The starting design was a 66-residue helical minibinder against a HicB family protein from Aurantiacibacter.

Starting design: QSVIDRVREILNSPDIEPSEAEIEELIEALREAIDAGSPEKLEARYMLGALSSNPRLGKPTARILQ

Target: MSETGRAFYCGIVEQGEDGFYISFPDLPGCVAAADDMQALAASAEAVLKLHLSGMLEDGESLPAPSDPLAIEADPDVAEVARLMVGADVTQSKVRVNVMFDRALLAAIDAASANRSRFLADAAREKLAGVA

In silico complex, binder last:
Amino acid sequence: MSETGRAFYCGIVEQGEDGFYISFPDLPGCVAAADDMQALAASAEAVLKLHLSGMLEDGESLPAPSDPLAIEADPDVAEVARLMVGADVTQSKVRVNVMFDRALLAAIDAASANRSRFLADAAREKLAGVA
Amino acid sequence: QSVIDRVREILNSPDIEPSEAEIEELIEALREAIDAGSPEKLEARYMLGALSSNPRLGKPTARILQ
Repeated sequence: MSETGRAFYCGIVEQGEDGFYISFPDLPGCVAAADDMQALAASAEAVLKLHLSGMLEDGESLPAPSDPLAIEADPDVAEVARLMVGADVTQSKVRVNVMFDRALLAAIDAASANRSRFLADAAREKLAGVA
Repeated sequence: QSVIDRVREILNSPDIEPSEAEIEELIEALREAIDAGSPEKLEARYMLGALSSNPRLGKPTARILQ
């Protein structure tokens, strides 16, 4: 998976007594709820990002998004809307190989419980200074 | 119904800090109510969504539901 961009998954919106609920047929377990549609859209975006990030961390492939026109209505669901919710499909992390000074790397390991996080943070700081 | 009441209590009371084990048990019970077509299934669906959307509970809920 090398393509950069956003994938959009169809969320099925249901209205209940307490507010709105959204679920994603392509992503079982990816769900959100809110009192109004604006808050629901924000929550849906957040839970989608969490769900996809978790799948990638576990080494799973992201499912192909279904055509929203082809998703069959569930007669047991009081569907009131369908939302196309976007998320980045680019893996947030890639493995790279670099050459490092041994003493520097040892110092990093002594100062950090997570080498990769330390290096990523340092790179972000450096990039902010270069602009 | 007692599961739904517990979840609502947790969502409404910021001082309650359930363990991940308790959250998992509640989620499993909500899923079972939904799968069985219980009279409370729509409320159980909303409770799962509310747990997932909650700022303090959303991360553990997402991990369990995944």

All structures here were predicted, and every binding outcome was computed from them rather than measured.

The binder's third helix lay against the target's strands. Binder Arg45 formed a salt bridge with target Glu14, Tyr46 rested on the loop around target Asp18, and Gly49 and Ser53 hydrogen-bonded to the backbone of target Ala33. The fourth helix reached target Leu50 and Gly29. Below, residues belong to the binder unless marked as the target's.

## Candidate 1

The first mutations to discuss were Arg45→Leu, Tyr46→Phe and Ala62→Val. Arg45 had contacted target Glu14 and Tyr21, Tyr46 had hydrogen-bonded to the backbone of target Asp18, and Ala62 had touched target Leu50. Together they hurt predicted binding badly. No reliable binding mode emerged, possibly because both the arginine's charge and the tyrosine's hydroxyl were gone.

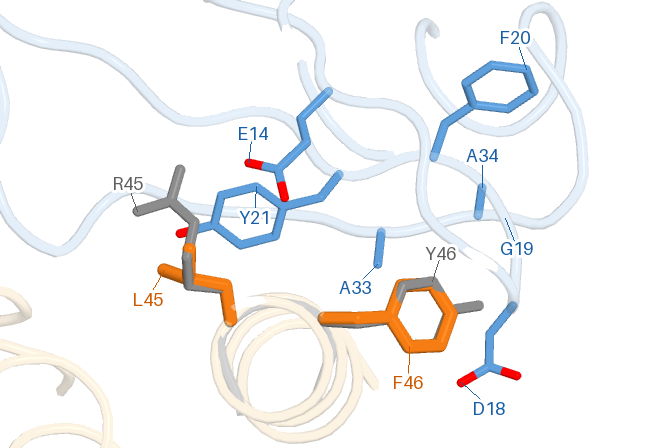
Tyr46→Phe and Arg45→Leu on the earlier pose, with old side chains gray, new ones orange and target residues, including Glu14 and Asp18, blue. Dashes in these pictures mark polar contacts in a single prediction; only those that persist from model to model count as bonds in the text.

## Candidate 2

Lys41→Tyr, Ser52→Glu and Leu65→Arg replaced residues that grazed target Asp76 and rested on target Val31 and Gly29, respectively. According to the prediction, this variant bound far worse than the working design. Its placement was uncertain, but long charged side chains may have suited the largely nonpolar patch around target Val31 poorly.

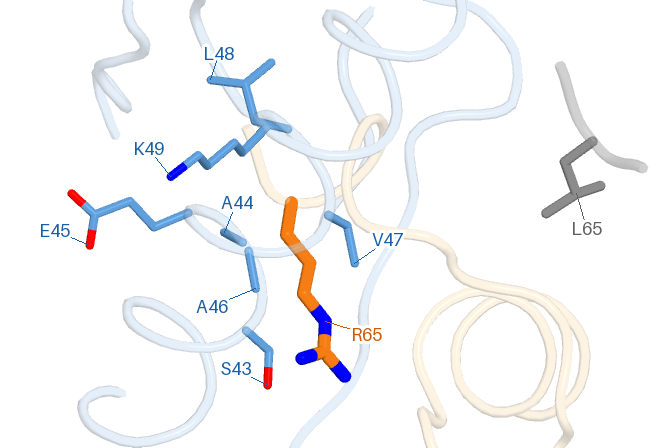
Leu65→Arg on the earlier pose, near target Ser43 and Val47.

## Candidate 3

Ser19→Phe changed a loop residue with no steady target contact, while Tyr46→Arg and Ser52→Leu changed residues on the target's Asp18 loop and Val31. Carrying these, the binder was expected to attach much less firmly. It could not be placed reliably, perhaps owing to the lost ring at 46 or added bulk at 52.

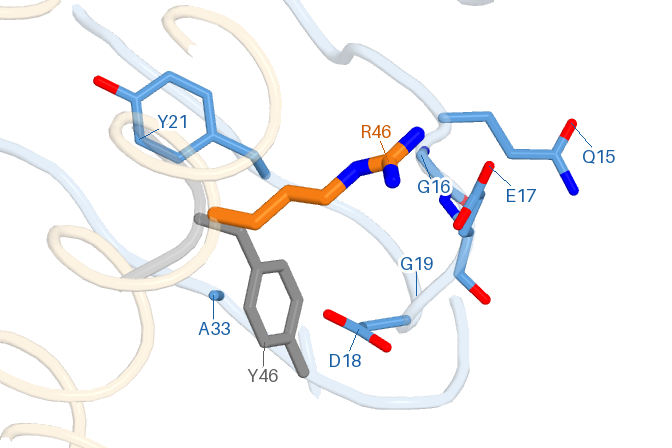
Tyr46→Arg on the earlier pose, near target Asp18 and Gly19.

## Candidate 4

Leu42→Phe, Tyr46→Ile and Leu48→Met were built into the working design. The leucines had only brushed target Glu14 and Val31, whereas Tyr46 had covered target Asp18, Gly19, Phe20 and Ala33. The variant was predicted to be much the weaker binder, with no dependable pose. Branched isoleucine probably could not replace the flat ring.

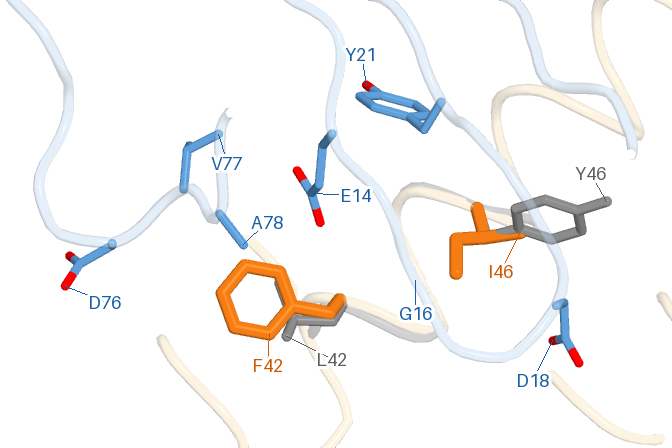
Tyr46→Ile and Leu42→Phe on the earlier pose, near target Glu14, Asp18 and Tyr21.

## Candidate 5

Asn12→Asp, Ala50→Lys and Ser52→Ala came next. Asn12 had no steady target contact, Ala50 had grazed target Ala33, and Ser52 had sat on target Val31. The prediction: a better binder, which became the working design.

Lys50 lay against target Ala33 and formed a salt bridge with target Asp35, while Ala52 stayed on target Val31. The new charge pair may have helped, as may a methyl group facing valine in place of a polar side chain, but neither was tested alone.

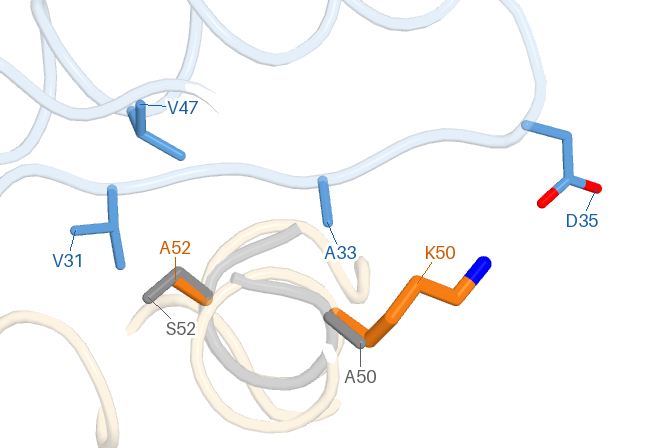
Ser52→Ala and Ala50→Lys with target Val31, Ala33 and Asp35.

## Candidate 6

Next for discussion were Tyr46→Phe, Lys59→Arg and Ala62→Ile. Tyr46 now hydrogen-bonded to target Asp35, and the other two leaned on target Leu50. The set hurt predicted binding.

Phe46 kept the ring's packing but lost the hydrogen bond. Ile62 touched target Val47, Leu50 and His51, and Gln66 engaged target His51. Arg59 and Arg63 paired with target Glu57, although Arg59 also approached the like-charged target Arg124. That repulsion or the missing hydroxyl may have outweighed the added contacts.

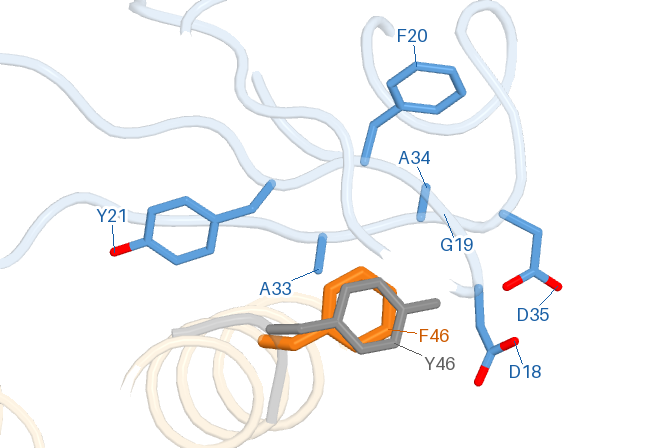
Tyr46→Phe with target Asp18, Phe20 and Asp35.

## Candidate 7

Arg45→His, Ala52→Trp and Lys59→Trp replaced the partners of target Glu14, Val31 and Leu50, respectively. According to the prediction, the variant bound far worse than the working design, and its position was unresolved. Histidine, shorter and mostly neutral, probably could not sustain the salt bridge, and tryptophan may not have fitted at 52.

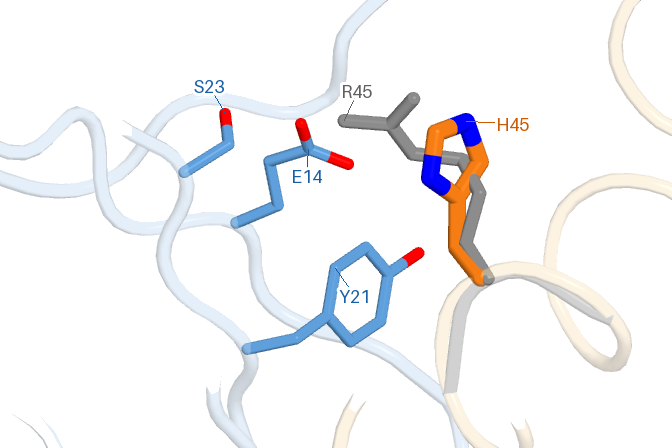
Arg45→His on the earlier pose, near target Glu14 and Tyr21.

## Candidate 8

The mutations were Lys41→Ser, Gly49→Lys and Ala52→Leu. Lys41 had skimmed target Asp76, Gly49 had bonded backbone to backbone with target Ala33, and Ala52 had touched target Val31. Carrying them, the binder was expected to attach far less firmly. No trustworthy pose remained, suggesting that larger side chains at 49 and 52 kept the helix from approaching the target's strand.

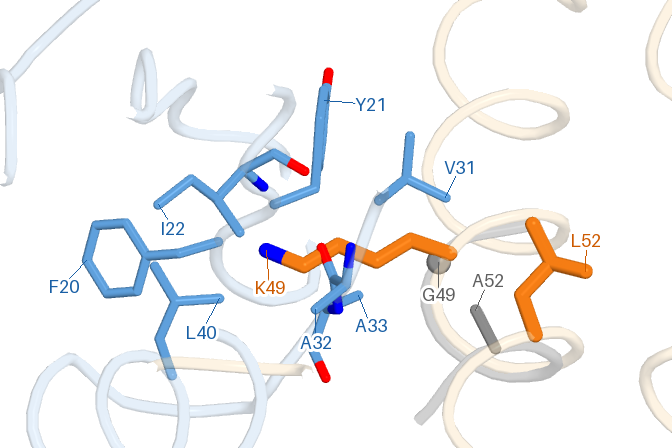
Gly49→Lys and Ala52→Leu on the earlier pose, near target Val31 and Ala33.

## Candidate 9

Ser13→Asp, Asp35→Glu and Leu42→Ala were built into the working design, where none of these binder positions steadily touched the target. The variant was the stronger predicted binder and was carried forward.

Ala42 only grazed target Glu14. Elsewhere, Arg8 regained a salt bridge with target Asp18 seen in the starting design, and Arg45 gained a hydrogen bond to the backbone of target Asp76. Trimming residue 42 may have given Arg45 room, though its role was not isolated.

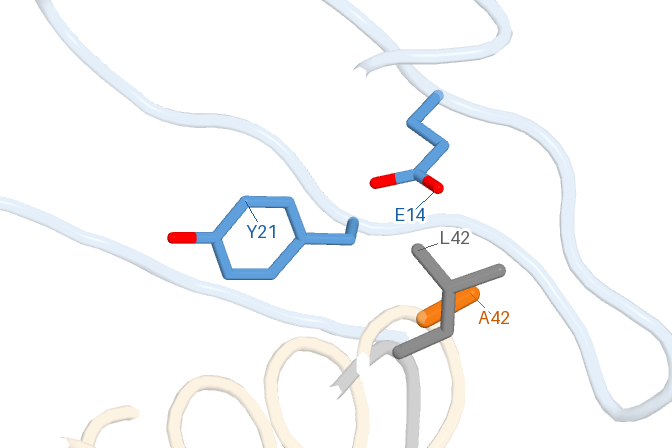
Leu42→Ala with target Glu14 and Tyr21.

## Candidate 10

Tyr46→Gln and Lys50→Gly replaced residues that both contacted target Ala33 and Asp35, and Lys59→Gln replaced one that brushed target Leu50. The prediction: a far worse binder, without a settled pose. Losing the ring and both links to target Asp35 was a plausible cause, and glycine may also have loosened the helix.

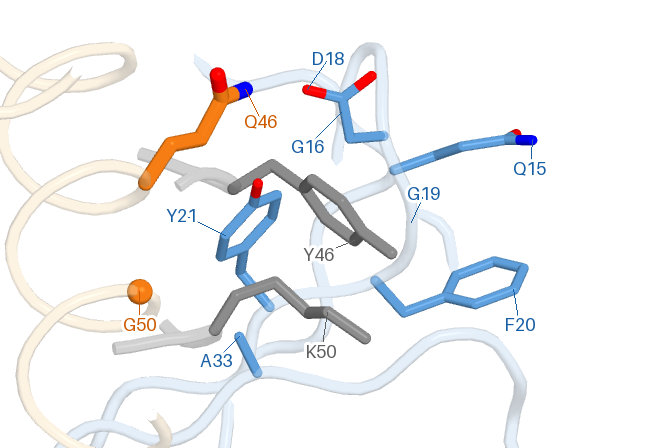
Tyr46→Gln and Lys50→Gly with target Asp18, Phe20 and Ala33.

## Candidate 11

The discussion turned to Lys59→Tyr, Leu65→Gly and Gln66→Met. Leu65 had rested on target Gly29, while Lys59 and Gln66 had lightly touched target Leu50 and His51. The set hurt predicted binding.

Tyr59 and Gly65 made no steady contact, and Met66 only skimmed target Pro28 and Gly29. Methionine apparently did not make up for the lost leucine packing.

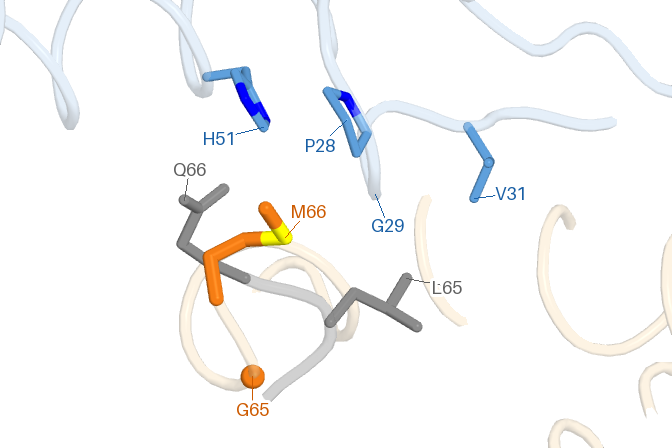
Gln66→Met and Leu65→Gly with target Pro28, Gly29 and His51.

## Candidate 12

This candidate combined Ala42→Arg, Arg45→Ala and Leu65→Tyr. Ala42 had grazed target Glu14, Arg45 had engaged target Glu14, Tyr21 and Asp76, and Leu65 had met target Gly29. According to the prediction, it bound far worse than the working design. No clear pose emerged, and an arginine one turn away seemed no substitute for Arg45, although Tyr65 could also have contributed.

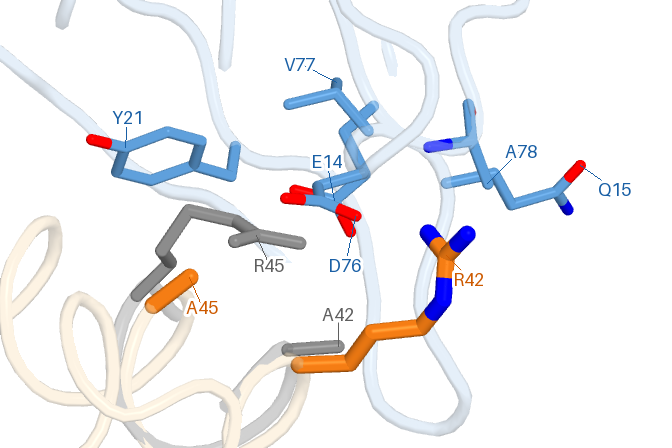
Arg45→Ala and Ala42→Arg on the earlier pose, near target Glu14, Tyr21 and Asp76.

## Candidate 13

Ile23→Leu and Glu24→Arg changed second-helix residues without steady target contacts, and Lys41→Arg changed one that by now formed a salt bridge with target Asp76. Carrying these, the binder was expected to attach more firmly, and it became the working design.

Arg41 kept the salt bridge, while Leu23 and Arg24 gained no steady contact. Arginine's broad charged group may have paired better with aspartate, but the contacts did not explain the gain.

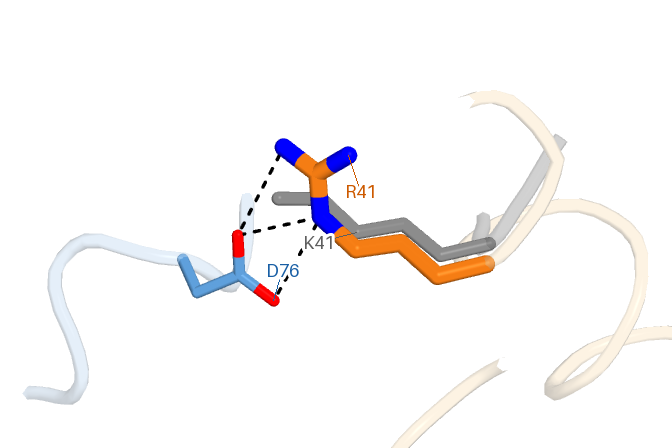
Lys41→Arg with target Asp76.

## Candidate 14

Lys50→Arg, Ala52→Gly and Ala62→Gln were built into the working design, at positions lying against target Ala33, Val31 and Leu50, respectively. The variant was the weaker predicted binder.

Arg50 stayed on target Ala33, and Gln62 touched target Leu50 and His51 while hydrogen-bonding to the backbone of target Val47. Gly52 scarcely reached target Val31 and Val47. Losing the methyl group at 52 may have cost both packing and helix stability.

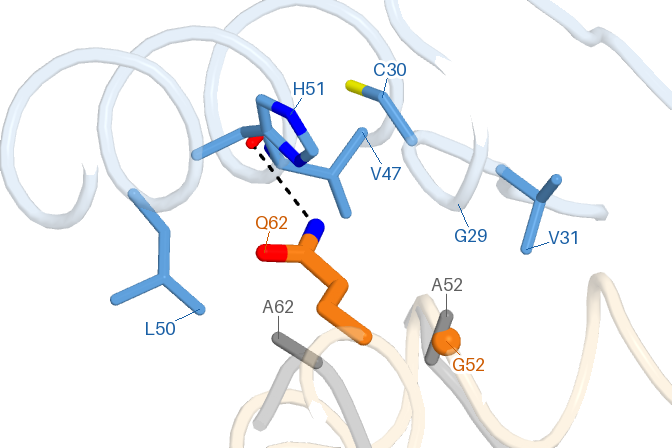
Ala62→Gln and Ala52→Gly with target Val31, Val47 and Leu50.

## Candidate 15

Tyr46→Arg, Ser53→Ile and Gln66→Ala came together. Tyr46 had linked target Asp18 and Asp35, Ser53 had hydrogen-bonded to the backbone of target Ala33, and Gln66 had made only glancing contacts around target Gly54. The prediction: a much worse binder, with no reliable placement. Losing the tyrosine ring and serine hydroxyl probably mattered more than shortening the last residue.

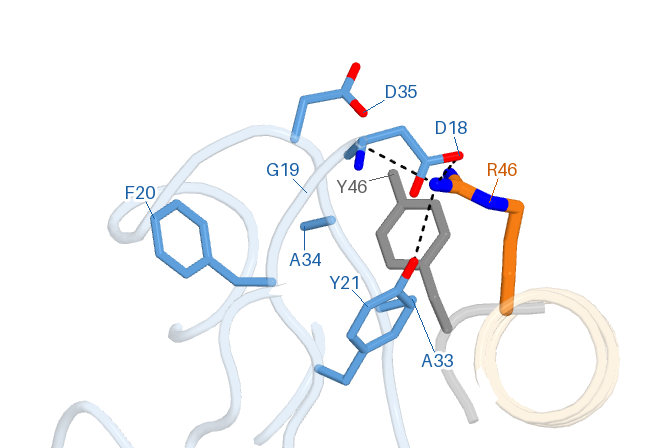
Tyr46→Arg with target Asp18, Phe20 and Asp35.

## Candidate 16

Up for discussion here were Glu32→Asn, Ala52→Leu and Ser53→Leu. Glu32 had no steady target partner, whereas Ala52 and Ser53 had met target Val31 and Ala33. The set severely hurt predicted binding and left the pose uncertain. The leucines likely crowded the target's strand, and Leu53 had no hydroxyl to offer its backbone.

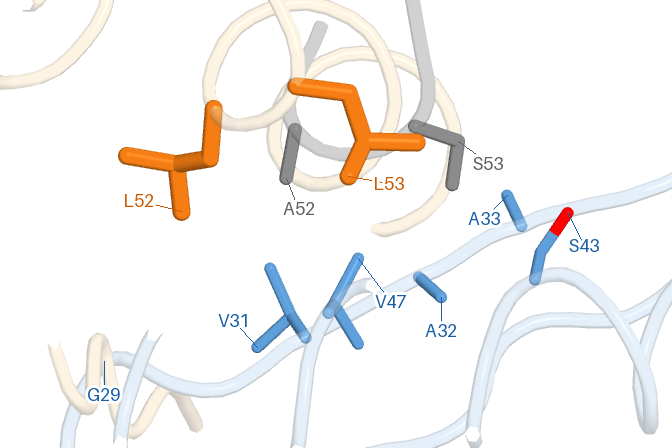
Ser53→Leu and Ala52→Leu on the earlier pose, near target Val31 and Ala33.

## Candidate 17

Tyr46→Lys, Ala52→Ile and Ser53→Leu replaced residues contacting the target's Asp18 loop, Val31 and Ala33, respectively. According to the prediction, the variant bound far worse than the working design. No dependable complex emerged. A positive charge near the target's aspartates apparently could not offset the missing ring and bulkier helix face.

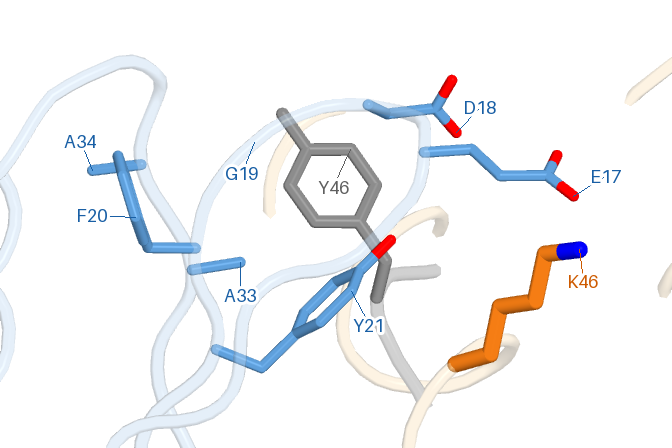
Tyr46→Lys with target Glu17, Asp18 and Phe20.

## Candidate 18

Gly49→Phe and Lys50→Gln changed residues in contact with target Ala33, and Gln66→Met changed one that skimmed the target helix around Gly54. Carrying these, the binder was expected to attach much less firmly. Its position was unresolved, most plausibly because a ring at 49 blocked the close approach of the backbones.

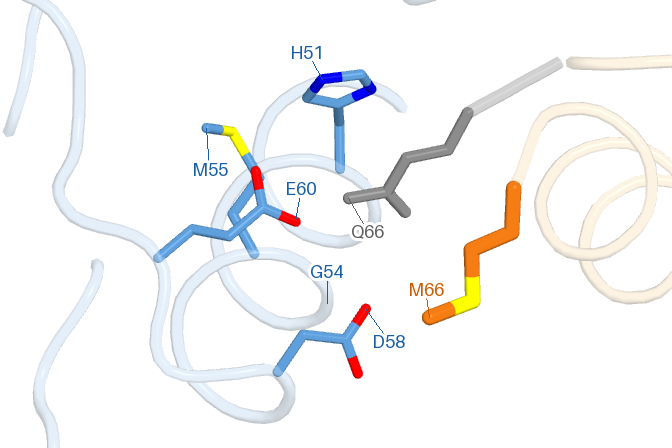
Gln66→Met on the earlier pose, near target His51, Gly54 and Asp58.

## The resulting design

Candidate 13 was the best overall: QSVIDRVREILDDPDIEPSEAELRELIEALREAIEAGSPERAEARYMLGKLASNPRLGKPTARILQ

It carried Asn12→Asp, Ser13→Asp, Ile23→Leu, Glu24→Arg, Asp35→Glu, Lys41→Arg, Leu42→Ala, Ala50→Lys and Ser52→Ala. It was predicted to bind far better than the starting design, through a confidently modelled interface.

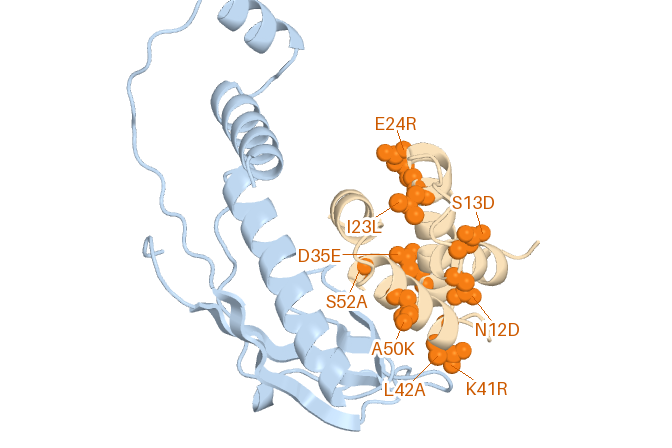
The final complex, with the target pale blue, the binder pale orange and side chains that differ from the start as orange spheres.

## What the target wanted

The predictions favored a helix lying close against the target's strand from Val31 to Ala33, with small residues facing it: glycine at 49 for the backbone hydrogen bond, alanine at 52 against target Val31, and serine at 53 for a hydrogen bond to target Ala33. They favored tyrosine at 46, offering a ring for the target's loop and hydrogen bonds to target Asp18 and Asp35.

Around this core, Arg45 and Arg41 matched the acidic target Glu14 and Asp76. Lys50 lay on target Ala33, although its salt bridge did not persist in the final model. On the fourth helix, Lys59 and Ala62 supplied packing against target Leu50, and Leu65 against target Gly29.

Because mutations always came in groups, individual effects remained inferences. Still, the predictions disfavored every candidate that replaced Arg45, Tyr46 or Leu65, enlarged Ala62, or put a bulky side chain at 49, 52 or 53.